The surface covered by the binder lay across two loops of a monooxygenase from Sneathiella chungangensis and the helices beside them. One loop presented a run of alanine, glycine and proline, while the other followed a nonpolar helix end and led into charged residues. The binder was a miniprotein of 92 residues.

Target sequence: MQPTLALFSFPYAGPWRKEMTNSHIDLAQDIAKEEGILWKLWLENEEEQTAGGVYLFEDSQSADQYCDKHKQRMLAMGYRDIEIRTFSINVSLSRITNADPEMLKRITPVFA

Starting binder sequence: NDEDYEYDEGSPGYFIYAAQQLAKLERQGKFGTEEEKEILKRLYDFAKNAKDLDDEEIKFMIIHIAWLLKKSKDPESKKILKKILKELKKKL

Computed backbone of the complex, before any changes:
């Protein structure tokens, strides 16, 4: 299995920050149940009017299947011009820059 | 690819798409245009006539309209956005 990273980017006019959170809680809970997704970072750039996500998948098959499904879901939610790029992770170089393979598989909050 | 996606005008996705376009027009300072008026009318008509939406869909739409209202600098747009918000809240 080779970890695969997907980058999503799309035009987004708001709501931002807390209101983005409040409007996407159910989607985030559904994504958290997706087998094959190890984690997702939710991204916002209000200055550029862009939202997105960084997804880590267990393998490229999981990534390809989910990205196609999720694009259709995002279109149905009203989001357009969705850009998706997938990458295999160079583990050897990532380790040199302090990205442990175990940490690449999981990001767990250590507080609370 | 996205250009081929067609919304049902009675769908929550159409409402959100329209709300995103209105926010874009507002950032560009395009108040009073025919495009803005048409979007506001469609949002209002949707809010007034929509049926069979679940609470989560309605809440998602409410958050988007409340955001537009918070950011709007045009008194006439604010009046319409408040009416839209009122109609959506009736459906909860």

The binder met this surface with its N-terminal loop and its first and third helices. Each trial applied one or more swaps to the incumbent, the best design up to that point. All structures and outcomes described here were computed from a structural model and remain unverified by experiment.

## Trial 1: D4V, E56D, F60W

Binder Asp4 grazed target Arg80. In the third helix, Glu56 lay near the like-charged target Asp26, and Phe60 rested against target Ser23, His24 and Met77. The predicted affinity of the D4V, E56D, F60W variant sank below the incumbent's.

Val4 made no steady contact, Asp56 preserved the charge conflict, and Trp60 added target Tyr79 to its partners, while some packing was lost elsewhere. The larger ring may have displaced its neighbours, although no single swap could be blamed.

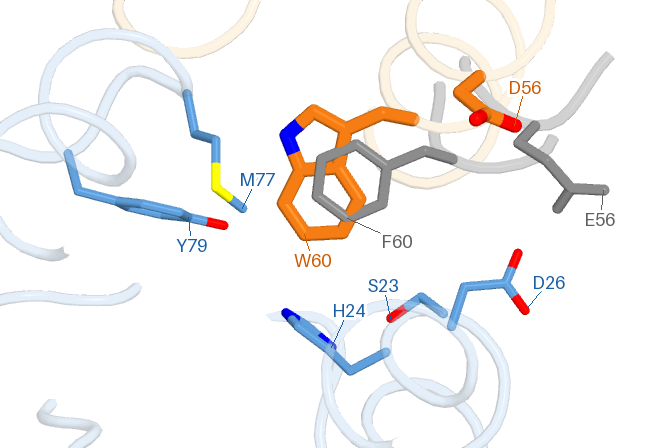
F60W and E56D beside target Ser23, His24, Asp26, Met77 and Tyr79, with old side chains in gray, new ones in orange and target residues in blue. These views use one predicted model apiece and draw its polar contacts as dashes; the discussion ignores those that don't recur across predictions.

## Trial 2: Y5V, F60T, W67E

Three binder aromatics were replaced: Tyr5, which covered target Leu75 and Ala76; Phe60, beside target Ser23, His24 and Met77; and third-helix Trp67, which lay over target Gly14, Pro15, Trp16 and Glu19. After these swaps, the computed affinity was far lower.

The variant could not be placed reliably on the target, so its contacts were unknown. Losing so much nonpolar surface, while introducing a carboxylate near target Glu19, was a plausible cause.

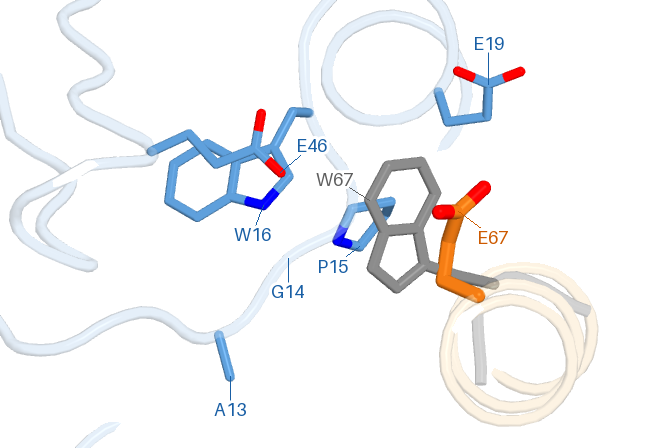
W67E with target Gly14, Pro15, Trp16 and Glu19.

## Trial 3: R27H

Arg27, in the binder's first helix, leaned against target Gln49. Compared with the incumbent, R27H was predicted to bind better, and it was carried forward.

His27 kept the same partner, and binder Ala23 now met target Ala13. The compact imidazole may have let the helix settle closer than the long, charged arginine had allowed.

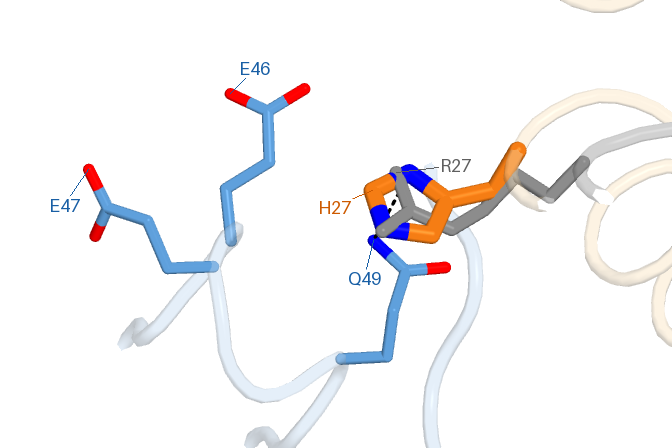
R27H beside target Glu46, Glu47 and Gln49.

## Trial 4: E26Q, W67Y

Binder Glu26, in the first helix, had no lasting partner, whereas Trp67 covered target Gly14 to Trp16 and Glu19. Against the target, the E26Q, W67Y variant performed on par with the incumbent in the model, and it was not retained.

Gln26 stayed out of contact, and Tyr67 held all the tryptophan's partners except Gly14. A smaller aromatic ring apparently sufficed, consistent with the general tendency of such rings to stack on proline.

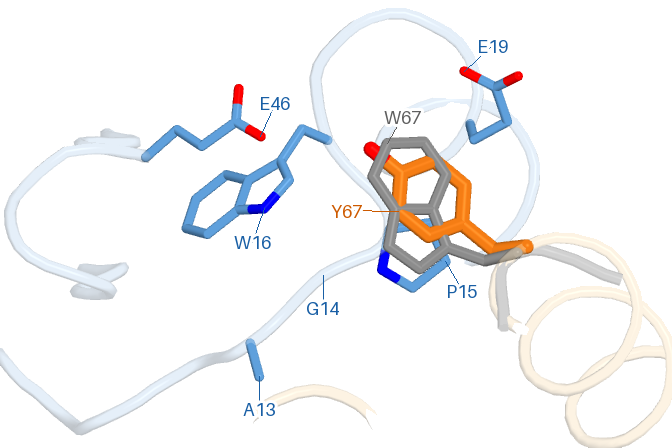
W67Y with target Gly14, Pro15, Trp16 and Glu19.

## Trial 5: Y5I, H27T

Binder Tyr5 lay on target Leu75 and Ala76, and His27 on target Gln49. The modelled affinity of the Y5I, H27T variant fell below the incumbent's.

Thr27 gained a hydrogen bond to Gln49, but Ile5 only brushed Leu75, and binder Asp2 lost its backbone hydrogen bond to target Arg80. The shorter, branched isoleucine probably supported the N-terminal loop less well, though its effect was not isolated.

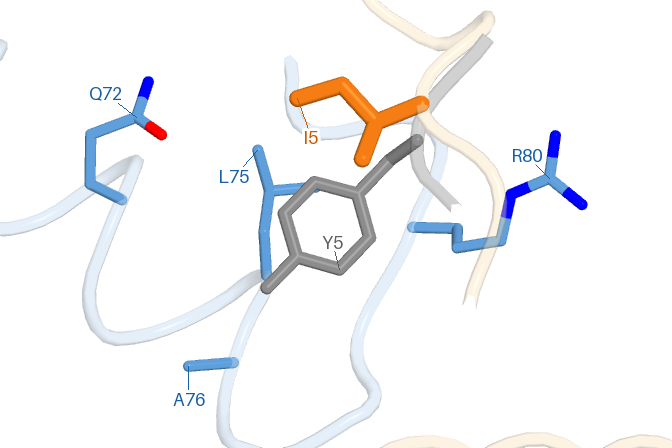
Y5I near target Gln72, Leu75, Ala76 and Arg80.

## Trial 6: A23G, E56N, F60M

Binder Ala23 touched target Ala13, Glu56 still faced target Asp26, and Phe60 sat against target Ser23, His24 and Met77. After A23G, E56N and F60M, the predicted affinity was higher, and all three entered the incumbent.

Asn56 replaced the like-charge pairing with a hydrogen bond to Asp26. Gly23 and Met60 made only glancing contacts, yet binder Ile16 and Gln20 reached target Tyr79, and Tyr7 reached target Ala76. Relief of repulsion and a closer fit around smaller side chains could both have contributed.

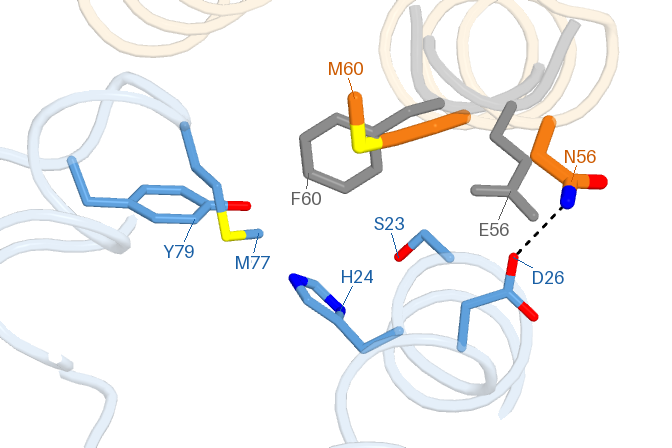
F60M and E56N beside target Ser23, His24, Asp26, Met77 and Tyr79.

## Trial 7: D4E, Q20N

Binder Asp4 lay at the fringe near target Arg80. Gln20, in the first helix, hydrogen-bonded to the backbone of target Ala13 and Gly14 and pressed against Ala13 and Tyr79. Relative to the incumbent, D4E with Q20N was predicted to be far worse.

Glu4 found no stable partner. Asn20 touched target Tyr12 and kept the Ala13 bond, but lost Gly14 and Tyr79, suggesting that an amide one methylene shorter could not span the site.

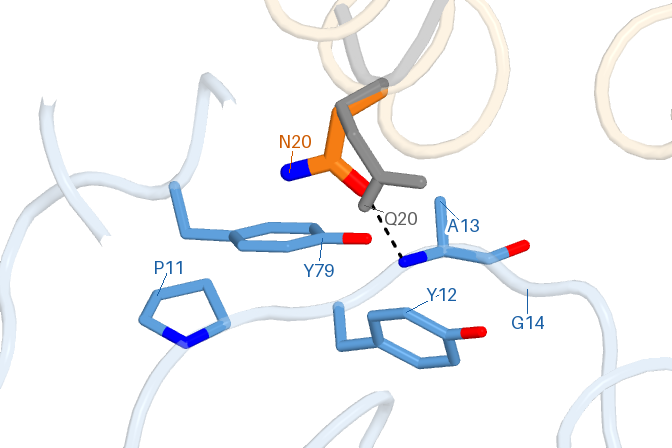
Q20N among target Tyr12, Ala13, Gly14 and Tyr79.

## Trial 8: A18N, L68R

Neither Ala18, in the binder's first helix, nor Leu68, in its third, touched the target consistently. The A18N, L68R variant performed better than the incumbent in the model and succeeded it.

Asn18 remained out of contact, but Arg68 lay against target Ala13 and hydrogen-bonded to its backbone, while binder Met60 settled onto target Ser23. Arginine, long enough to offer a donor to a distant carbonyl, was the likelier contributor, although the swaps were not tested separately.

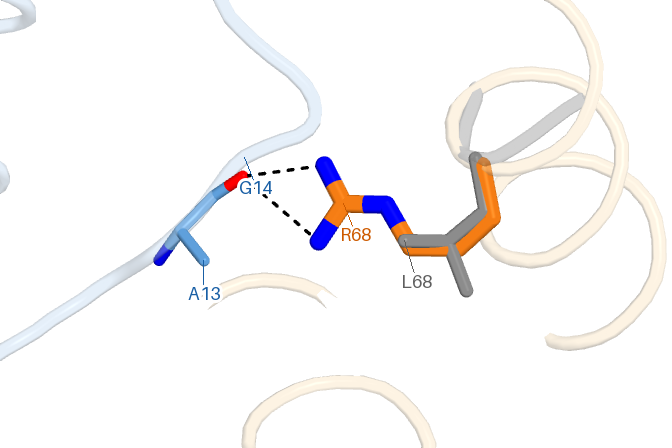
L68R beside target Ala13 and Gly14.

## Trial 9: Y5F

Y5F removed the hydroxyl from the binder ring covering target Leu75 and Ala76. The variant's expected affinity stayed level with that of the incumbent, which was kept.

Phe5 preserved both contacts, implying that the ring did the work and the hydroxyl added little.

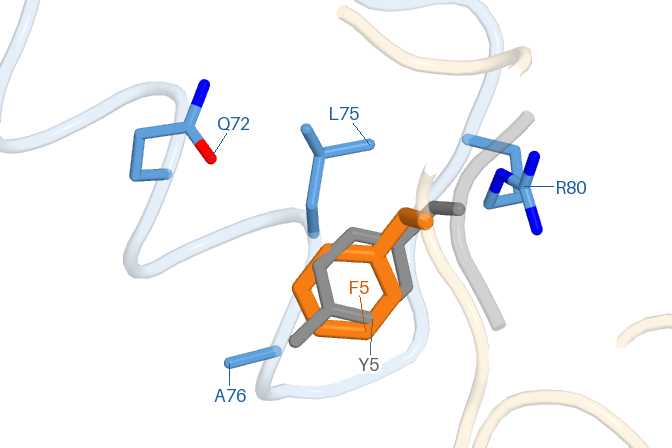
Y5F near target Leu75 and Ala76.

## Trial 10: D2E, N56Y

Binder Asp2 formed a salt bridge with target Lys71, touched Leu75 and made hydrogen bonds with Arg80, Asp81 and Ile82, despite the like charge of Asp81. Binder Asn56 bonded to target Asp26. After D2E and N56Y, the computed affinity was about the same, and the incumbent stood.

Glu2 merely skimmed Arg80, whereas Tyr56 lay against Asp26 and bonded to the target backbone there and at Ser23. Either a gain offset a loss, or the Asp2 network mattered less than its extent suggested.

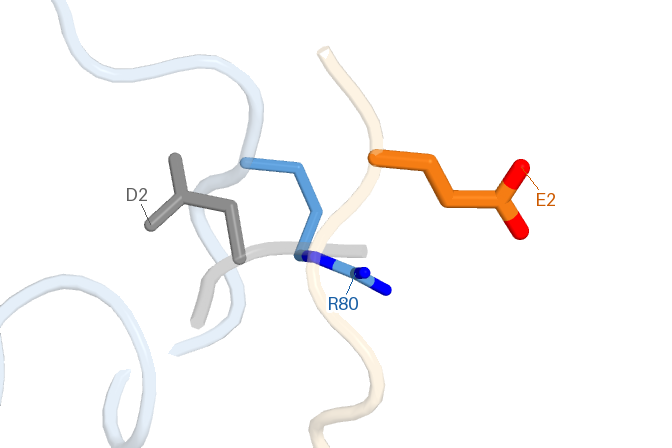
D2E near target Arg80, with the old binder laid onto the new pose.

## Trial 11: Y5F, Y17Q, K70H

Binder Tyr5 covered target Leu75 and Ala76, first-helix Tyr17 lay on target Gly78 and Arg80, and third-helix Lys70 had no steady partner. Set against the incumbent, the triple swap was predicted to bind worse.

Phe5 and Gln17 kept their predecessors' partners and His70 had none, so the contacts did not explain the result. Because Y5F alone had been neutral, suspicion fell on the other two swaps.

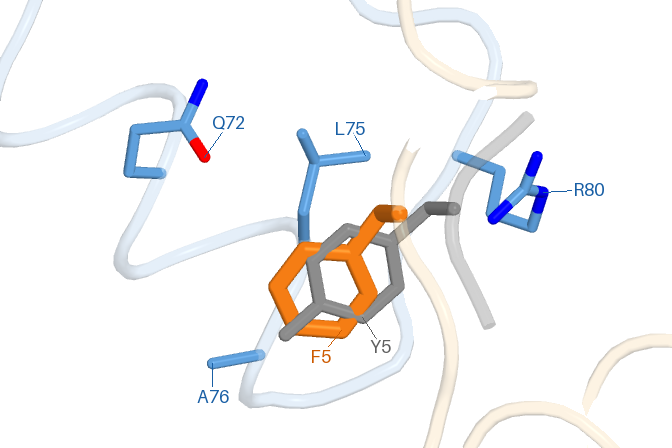
Y5F with target Gln72, Leu75, Ala76 and Arg80.

## Trial 12: K24N

Lys24, in the binder's first helix, only just reached target Ala13. The K24N variant was predicted to perform on par with the incumbent and was not adopted.

Asn24 was equally peripheral, and binder Gln20 lost a contact with target Tyr12 at no evident cost. The lysine's charge seemed dispensable.

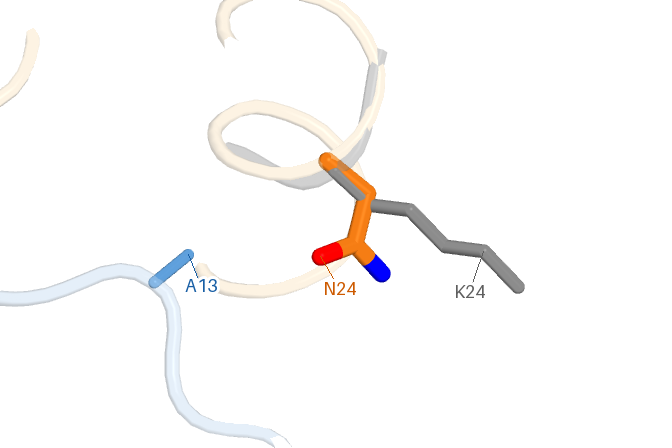
K24N beside target Ala13.

## Trial 13: Y5I, I63H, W67F

Binder Tyr5 rested on target Leu75 and Ala76. In the third helix, Ile63 fitted among target Pro15, Glu19, Asn22 and Ser23, and Trp67 covered Pro15, Trp16 and Glu19. The predicted affinity of the Y5I, I63H, W67F variant dropped below the incumbent's.

Phe67 retained the tryptophan's partners, but Ile5 lost Ala76 and His63 lost Pro15 and Glu19. Poorer packing at these two positions may have outweighed a new salt bridge between binder Lys70 and target Glu19.

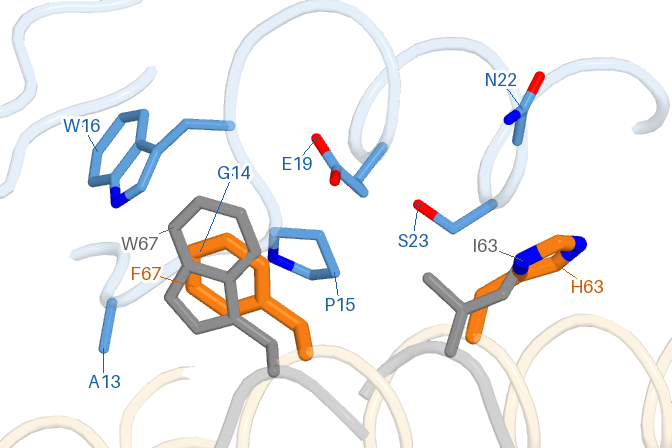
W67F and I63H with target Pro15, Trp16, Glu19, Asn22 and Ser23.

## Trial 14: Y17W, Q20Y, K24F

Along the binder's first helix, Tyr17 touched target Gly78 and Arg80, Gln20 bonded to the backbone of target Ala13 and Gly14, and Lys24 grazed Ala13. After Y17W, Q20Y and K24F, the modelled affinity was far lower.

Phe24 spread over target Pro11, Tyr12, Ala13 and Gln49. However, Trp17 lost Gly78, Tyr20 kept the glutamine's packing without its hydrogen bonds, and binder Asn56 lost its bond to target Asp26. Added aromatic surface apparently could not replace these polar interactions.

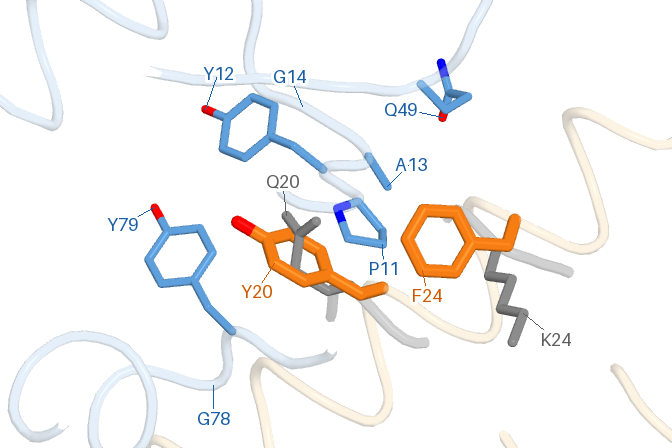
Q20Y and K24F among target Pro11, Tyr12, Ala13, Gly14, Gln49 and Tyr79.

## Trial 15: Q20N

This swap alone shortened binder Gln20, which lay against target Tyr12, Ala13 and Tyr79 and bonded to the Ala13 and Gly14 backbone. With the incumbent as reference, Q20N came out worse in the prediction.

Asn20 retained only the Ala13 bond. Since the amide group was unchanged, reach was the probable cause. The decline was smaller than in trial 7, which had included D4E and used an earlier incumbent.

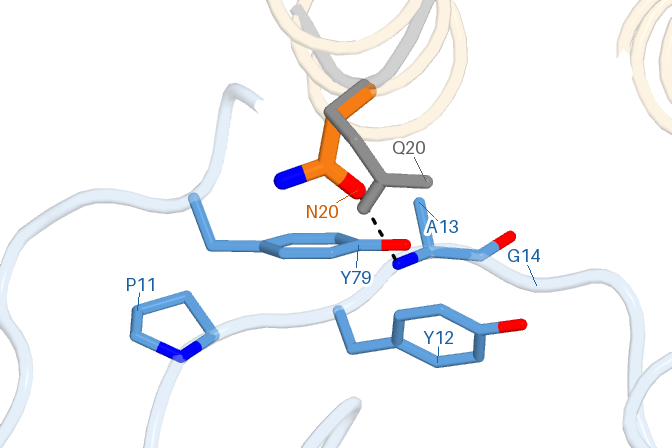
Q20N beside target Tyr12, Ala13, Gly14 and Tyr79.

## Trial 16: Y17H, R68P

Binder Tyr17 lay on target Gly78 and Arg80, and Arg68 bonded to the backbone of target Ala13. In the model, the Y17H, R68P variant performed worse than the incumbent.

His17 kept both partners, but Pro68 no longer engaged the target. Proline cannot donate a hydrogen bond and tends to distort helices, making it the likelier cause, though Y17H may have contributed.

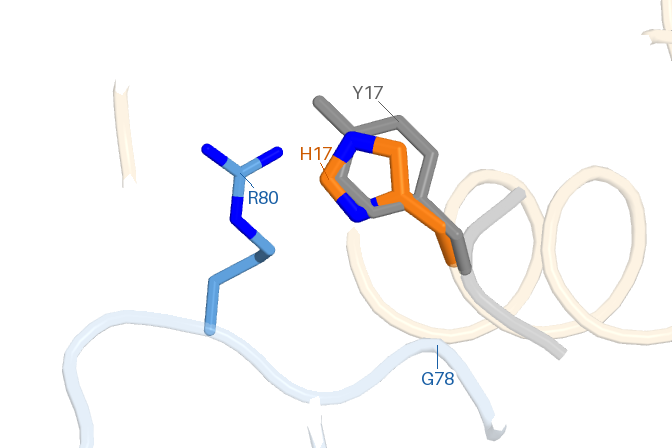
Y17H beside target Gly78 and Arg80.

## The final design

The best design came from trial 8 and carried A18N, A23G, R27H, E56N, F60M and L68R. It was predicted to bind far better than the starting design, with a confidently modelled interface.

Final binder sequence: NDEDYEYDEGSPGYFIYNAQQLGKLEHQGKFGTEEEKEILKRLYDFAKNAKDLDDNEIKMMIIHIAWRLKKSKDPESKKILKKILKELKKKL

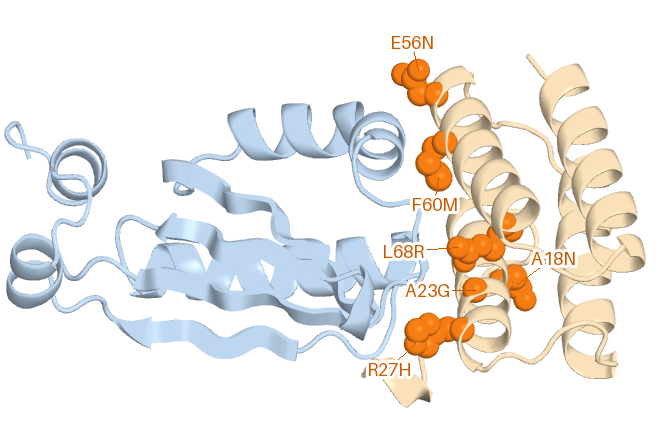
The whole final complex, with the target in pale blue, the binder in pale orange and side chains that differ from the start as orange spheres.

## What the predictions favored

The predictions favored long polar side chains able to reach the target backbone at Ala13 and Gly14, most clearly binder Gln20 and probably Arg68. Histidine was preferred to arginine at binder position 27, against target Gln49. Opposite target Asp26, a neutral hydrogen-bonding residue at position 56 was favored, in company with methionine at 60 and glycine at 23.

Packing supplied much of the remaining interface. Target Leu75 and Ala76 appeared to suit tyrosine or phenylalanine at binder position 5, and the surface around target Pro15 suited Ile63 together with tryptophan or tyrosine at 67. Binder Ile16 and Tyr17 covered target Gly78, and every variant lacking Tyr17 fared worse, though always with other swaps present. Binder Asp2 made a broad polar network, but proved replaceable alongside N56Y.

The predictions argued directly against shortening binder Gln20. Less certainly, because the swaps came in groups, they disfavored a bulky ring at binder position 20, branched aliphatic residues at 5, an acid at 56 or 67, tryptophan at 60, histidine at 63 and proline at 68.